Q: The target is a DUF6894 family protein from Bradyrhizobium sp. LHD-71.

Target sequence: MPRYFFNVYNGTERHVDDVGEVLLGCREAWHEATISAGQSLRGLDGKLLLGSDWCMEVLDESGHKLYSLHVSATVHE

Starting antibody Fv, numbered sequentially along each chain: VH: QVQLVESGGGLVKPGGSLRLSCAASGFTFSDAVMNWVRQAPGKGLEWVGRIISNGGDVTTDHAAPVKGRFAISRDDSENTLYLQMNSLKTEDTAVYYCTTKLSIKGAPDFRILNVWGQGTMVTVSS VL: DIQMTQSPSSLSASVGDRVTITCRAGQSVDFLLNWYQQKPGKAPKLLIYAADNLQSGVPSRFSGSGSGTDFTLTISSLQREDFATYYCQQGYDTYSFGGGTKVEIK

Predicted structure:
Amino acid sequence: MPRYFFNVYNGTERHVDDVGEVLLGCREAWHEATISAGQSLRGLDGKLLLGSDWCMEVLDESGHKLYSLHVSATVHE
Amino acid sequence: QVQLVESGGGLVKPGGSLRLSCAASGFTFSDAVMNWVRQAPGKGLEWVGRIISNGGDVTTDHAAPVKGRFAISRDDSENTLYLQMNSLKTEDTAVYYCTTKLSIKGAPDFRILNVWGQGTMVTVSS
Amino acid sequence: DIQMTQSPSSLSASVGDRVTITCRAGQSVDFLLNWYQQKPGKAPKLLIYAADNLQSGVPSRFSGSGSGTDFTLTISSLQREDFATYYCQQGYDTYSFGGGTKVEIK
């Protein structure tokens, strides 16, 4: 019955998940986050990743942050 | 298998009220975010609203044209979604679909609608 | 609501044709753009979710592309069963649908 929420900061905007997903527990929420992050990063198509921090936050129904997944990229000359 | 069946459509005069039902089967209804989408004859699709069940509490959102006139509710023990429509206008004439997202991994809050009922027709006419 | 503009509003095509339908969002919706097919008298059917992911059971002749504001649905070789109306829908902040594209037999 627990519902988990997956907020994303894509370097310019924060996308707040007001829908959420019902998952068996926090382990399943982490697995969902990793799959979702992969889809989200692929969808950026290289446009926002460099020069911006990308972050996914996983929250429970009480608004407690369970996980943060951060992706950063660095340009080297 | 997964099925959504709408009912309760019909003819009603402007200013009247009507209550639509959507019977759900084949999935855990209480886990699903349920939506109403309508389509006026010969026109496109229009989202009407949604309802989310969280630990016994519900959260609803409605599209601006129906806010204050329509109310979405659900009975999770009966696997049934409802749409109460009040102060109906001729512009509310449409087929009303219930719809939801099921079985898509890695797509939280992507607002995907992959399960649909066949719709019920509401006609608001003098 | 984010304005979703589909073009063309209708087109005529023959079996075997390549068909391209476009959808433009009034502001960026990232990749959160879904495509639906609707045949007369039937409920909509999801084809593509999140810009380019093919829904299970949808033929590979359907494909999607795009991000940000400009998106495309392509049917590589139109079949008789593909004559329908197609809708885009942004999932970024609400459920806004495009006006639809009717694909008719020539």

A: The structures and binding outcomes discussed here are all computed predictions, not measurements.

Q: The first variant is heavy S30W/S53W/P108R/F110Y. Heavy S30 grazes target R3, S53 makes a backbone hydrogen bond to it, P108 rests against target F6 and S36, and F110 brushes target S36 and S40. Do these edits help or harm binding?

A: They harm predicted binding. The antibody can no longer be placed reliably. Crowding by larger side chains is plausible, but no single edit can be blamed.

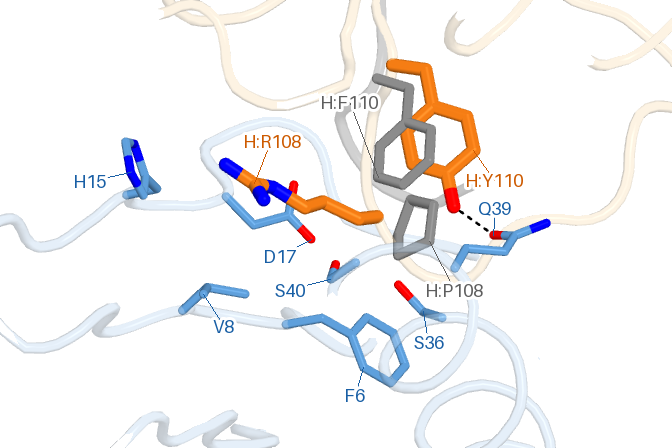
Heavy P108R/F110Y near target F6, S36 and S40, with old side chains gray, new ones orange and target residues blue. Here and below, any dashes link polar atoms that lie close in one sampled model; the discussion ignores those that don't recur across predictions.

Q: Heavy D31 contacts target R3 and V22, and heavy K101 pairs with target E21. Light F31 lies against target S40 and G43, and light Y49 skims target Q39. Would heavy D31G/K101Y with light F31L/Y49I make the binder better?

A: Probably not; it looks worse, with no dependable binding arrangement. Losing the salt bridge to target E21 may contribute, though that edit isn't isolated.

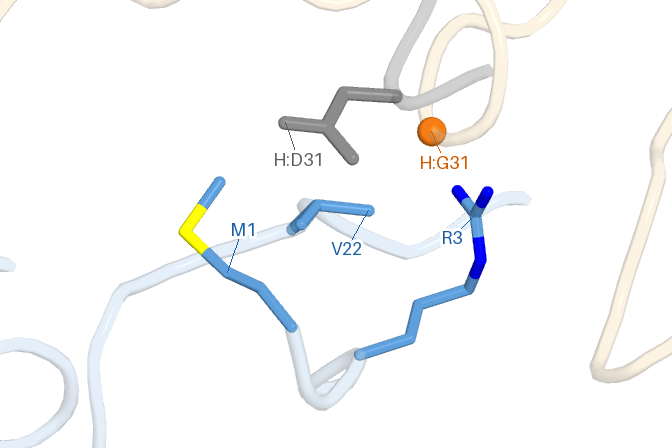
Heavy D31G beside target M1, R3 and V22.

Q: Heavy K105, in CDR-H3, lightly contacts target E32, I35 and Q39. Does the K105M variant gain or lose affinity?

A: Neither; predicted affinity is about unchanged. Methionine settles against target H31 and I35, while contacts elsewhere come and go, perhaps cancelling out.

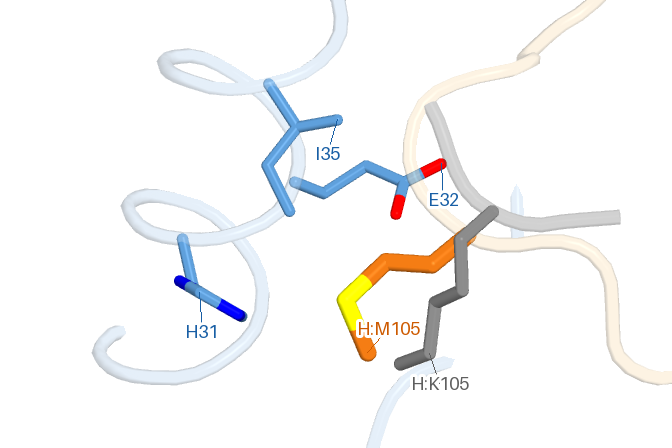
Heavy K105M with target H31, E32 and I35.

Q: Heavy S30, in CDR-H1, only grazes target R3. Is S30I harmful or helpful to the complex?

A: Neither; it is modelled as roughly neutral. Isoleucine makes the same marginal contact, suggesting a peripheral position.

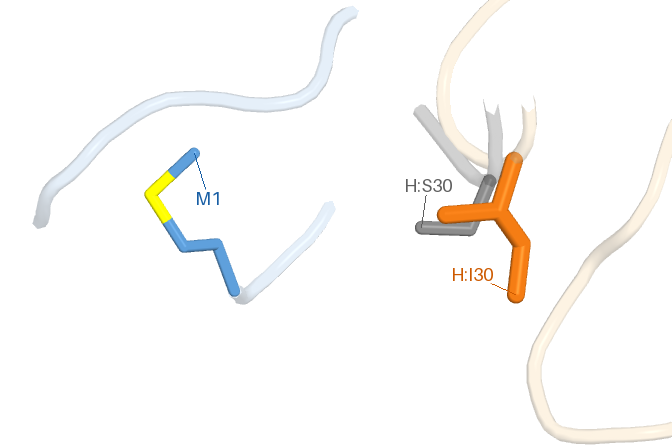
Heavy S30I near target M1.

Q: Light D30, in CDR-L1, hydrogen-bonds to target N10. Tell me plainly whether D30Y helps or harms binding.

A: It is predicted to harm it, leaving the antibody's placement uncertain. A bulky ring may fit poorly where a short polar group sits.

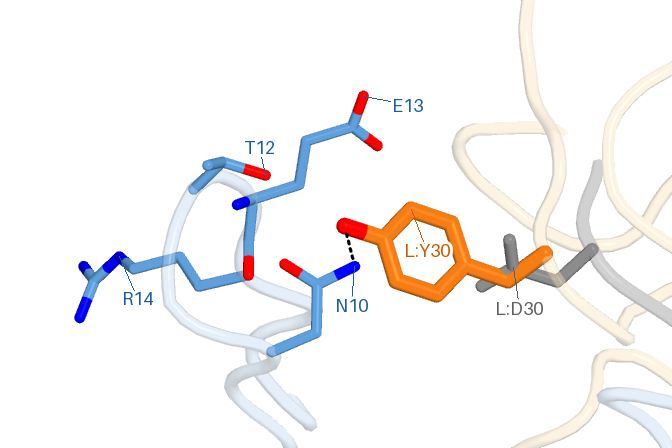
Light D30Y near target N10 and E13.

Q: Heavy N54, in CDR-H2, hydrogen-bonds to target R3. Would N54Y improve the binder?

A: Probably not; it looks unchanged. Tyrosine leans against target R3 and F5, apparently trading a hydrogen bond for packing of similar worth.

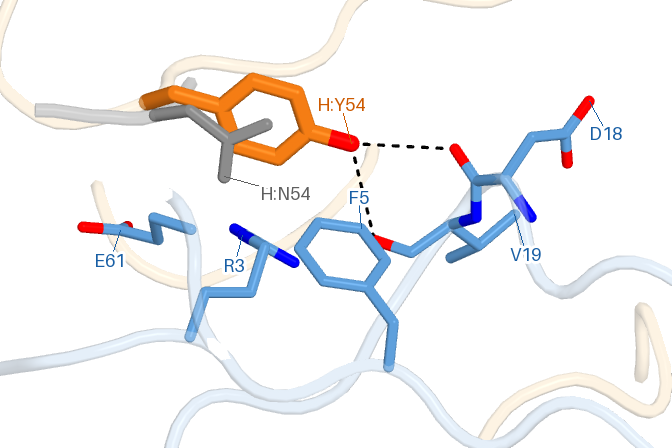
Heavy N54Y beside target R3 and F5.

Q: Heavy F110, in CDR-H3, brushes target S36 and S40. Does F110V gain or lose affinity?

A: Neither; computed affinity stays about level. Valine makes no lasting target contact and neighbouring contacts shift, so the ring seems dispensable.

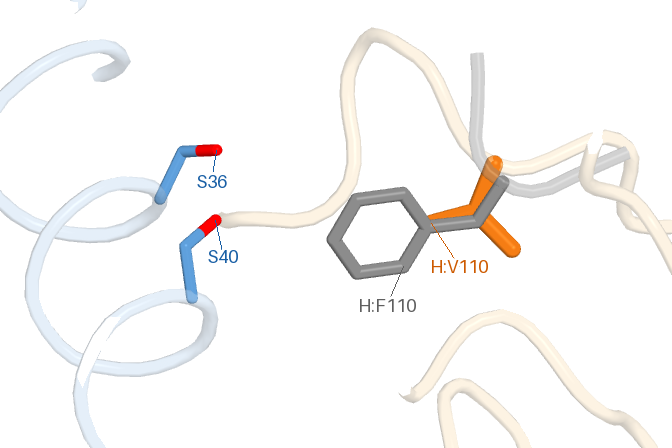
Heavy F110V with target S36 and S40.

Q: Back at heavy K105, with its faint contacts to target E32, I35 and Q39, is K105R harmful or helpful?

A: Helpful in the prediction, and this variant replaces the start as the reference. Arginine forms a salt bridge with target E32, lies against I35 and makes a backbone hydrogen bond to Q39. Its broad charged tip probably reaches the helix better than lysine's. Elsewhere, heavy I52 meets target V19, while heavy R111 loses its salt bridge to target D18.

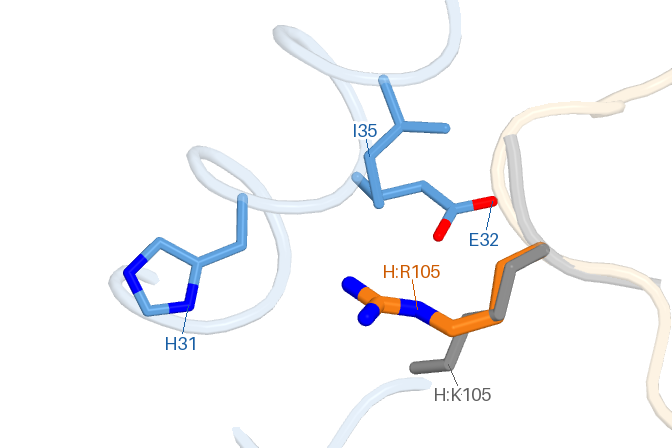
Heavy K105R alongside target H31, E32 and I35.

Q: Heavy D109, in CDR-H3, rests against target D17 and V19, close to the negative charges of target D17 and D18. Does D109E help or harm binding?

A: It harms modelled binding. Glutamate only skims target V8, H15 and S36, although heavy R111 regains its salt bridge. Keeping the charge while losing the packing is a likely cause.

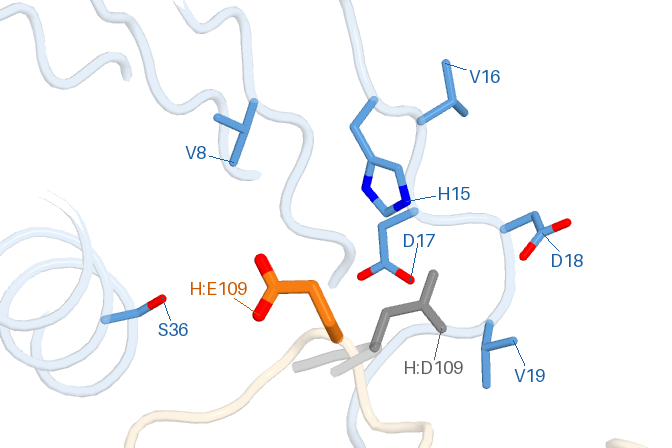
Heavy D109E among target H15, D17, D18 and V19.

Q: In the reference, light D30 just grazes target N10. Would D30G make the binder better?

A: Probably not; it looks worse. Glycine holds no stable contact with the target. Losing so faint a contact doesn't readily explain the decline.

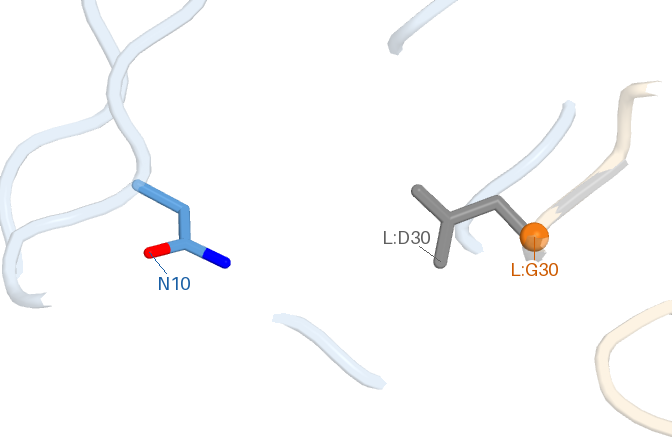
Light D30G beside target N10.

Q: Heavy R105 engages target E32, I35 and Q39. Does R105A gain or lose affinity?

A: It loses a great deal of predicted affinity, and no reliable complex emerges. Alanine offers neither charge nor reach. Since methionine matches lysine, length probably matters, with arginine's salt bridge adding more.

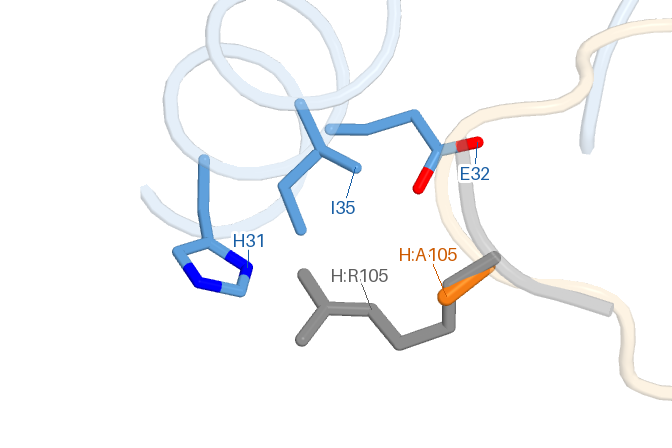
Heavy R105A near target H31, E32 and I35.

Q: Heavy V33, in CDR-H1, sits against target V19. Is V33I harmful or helpful to the complex?

A: Harmful, as modelled. Isoleucine still meets target V19, but heavy I52 no longer does, and a hydrogen bond to target R3 passes from heavy S53 to N54. The extra bulk may nudge CDR-H2 aside.

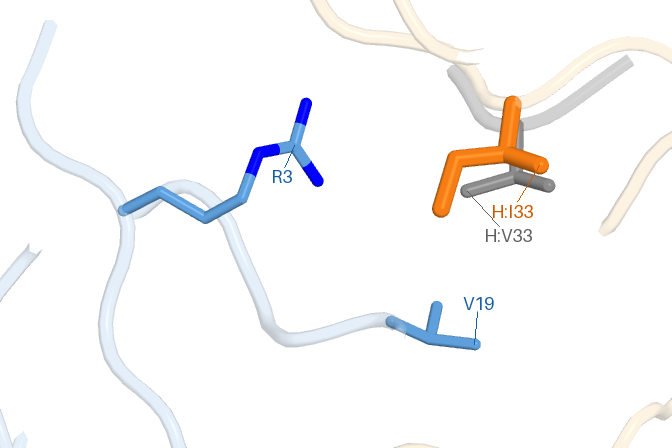
Heavy V33I with target R3 and V19.

Q: Light F31, in CDR-L1, covers target S40 and G43. Tell me whether F31S helps or harms binding.

A: Neither, really, by the prediction. Serine hardly reaches target G43, but light S67 hydrogen-bonds to that residue's backbone and heavy R111 regains target D18, possibly compensating.

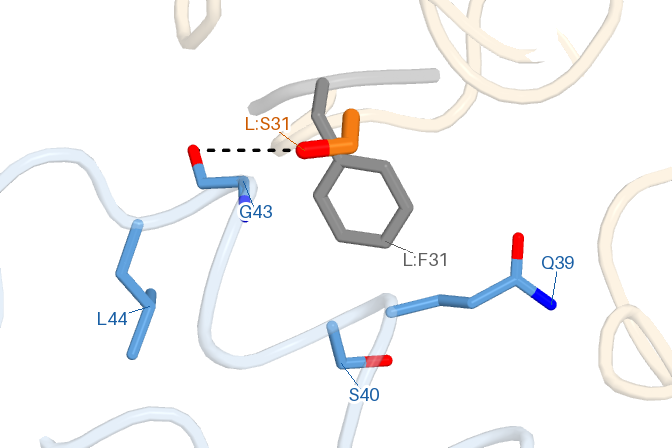
Light F31S near target S40 and G43.

Q: Light N53, in CDR-L2, hydrogen-bonds to target Q39 and R42. Would N53S be an improvement?

A: Probably not; it looks unchanged. Serine keeps both bonds, so either small polar residue seems to serve.

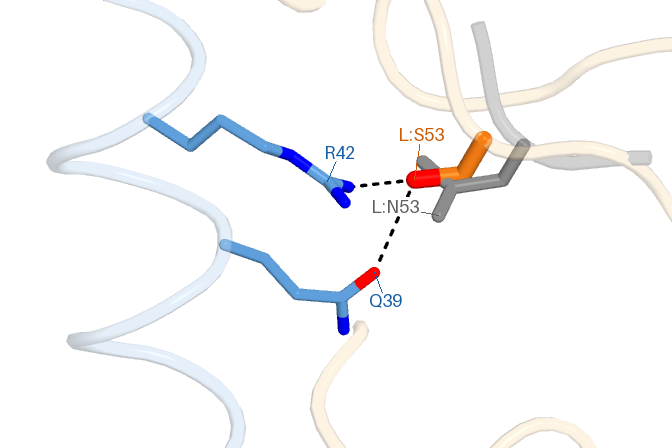
Light N53S beside target Q39 and R42.

Q: Heavy D109 still lies by target D17, D18 and V19. Does D109G gain or lose affinity?

A: It gains substantially in predicted affinity, and the reference now carries heavy K105R/D109G. Glycine makes a backbone hydrogen bond to target E21, and heavy R111 pairs with target D18 and rests against V19, though some other contacts drop away. Removing an acid from beside this acidic loop probably relieves repulsion, and glycine's flexibility may help too.

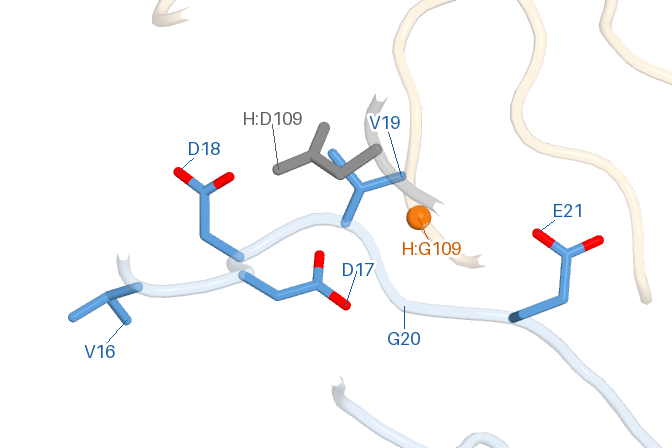
Heavy D109G among target D17, D18, V19 and E21.

Q: Heavy V33 now brushes target R3 and V19. Heavy G106 makes backbone hydrogen bonds to target E32 and S36, as heavy G109 does to target E21. Heavy P108 nestles among target F6, E21, E32 and S36. Is heavy V33D/G106L/P108N/G109N harmful or helpful?

A: Very harmful in the prediction, with no trustworthy placement. Replacing the glycines and proline may distort CDR-H3, and the added acid may be repelled, but these effects can't be separated.

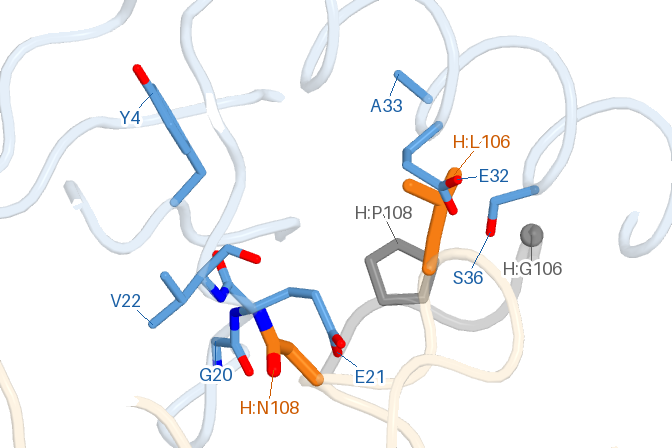
Heavy P108N/G106L laid onto the earlier design's pose, near target E21, E32 and S36.

Q: Heavy R50 in CDR-H2 and R111 in CDR-H3 both pair with target D18, the latter also touching target V19. Heavy F110 skims target S36, and light Y92, in CDR-L3, hydrogen-bonds to target E13 and H15 and leans on H15. Does heavy R50Y/F110Q/R111K with light Y92S help or harm binding?

A: It helps predicted binding and becomes the reference. Heavy Y50 lies against target V19, heavy K111 keeps the arginine's contacts, and heavy Q110 still skims target S36. Light S92 retains the backbone bond to target H15. Target E13 now hydrogen-bonds to light S28, though it also sits near the like charge of light D30. One positive partner may suffice for target D18, leaving room for tyrosine packing, but no edit can take sole credit.

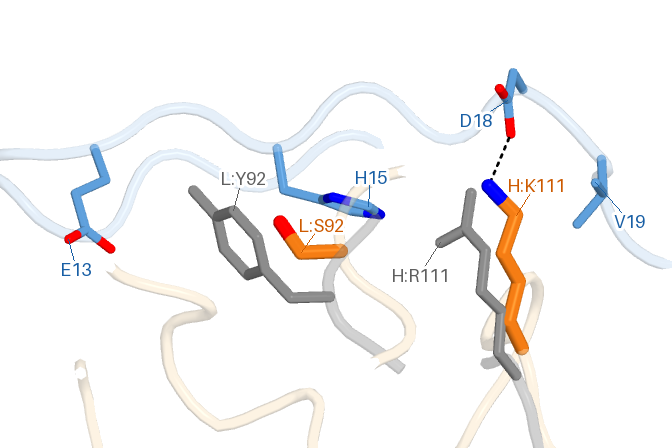
Heavy R111K and light Y92S with target E13, H15, D18 and V19.

Q: Which design is best overall?

A: That one, predicted to be far better than the start. It carries heavy R50Y/K105R/D109G/F110Q/R111K and light Y92S.

Final sequence: VH: QVQLVESGGGLVKPGGSLRLSCAASGFTFSDAVMNWVRQAPGKGLEWVGYIISNGGDVTTDHAAPVKGRFAISRDDSENTLYLQMNSLKTEDTAVYYCTTKLSIRGAPGQKILNVWGQGTMVTVSS VL: DIQMTQSPSSLSASVGDRVTITCRAGQSVDFLLNWYQQKPGKAPKLLIYAADNLQSGVPSRFSGSGSGTDFTLTISSLQREDFATYYCQQGSDTYSFGGGTKVEIK

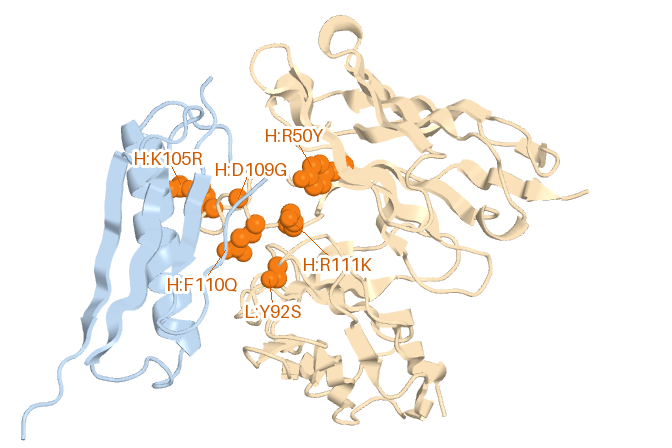
The whole final complex, with the target pale blue, the binder pale orange and side chains that differ from the start as orange spheres.

Q: What does this target want from a binder?

A: The predictions favor a CDR-H3 that meets its acids with positive charges: lysine at heavy 101 for target E21, arginine at heavy 105 for target E32, and lysine or arginine at heavy 111 for target D18. Between these, heavy G106 and G109 supply backbone hydrogen bonds and P108 supplies compact packing. Single edits support heavy R105 and G109 most directly.

Around that core, the best model has heavy Y50 and I52 against target V19, heavy D31 at target R3, light D30 at target N10, and light D52 and N53 at target R42. Heavy 30, 54 and 110 and light 31 and 53 tolerate the single edits tried.

The predictions argue against an acid at heavy 109, alanine at heavy 105, extra bulk at heavy 33, tyrosine or glycine at light 30, and probably wholesale replacement of the glycines and proline in CDR-H3.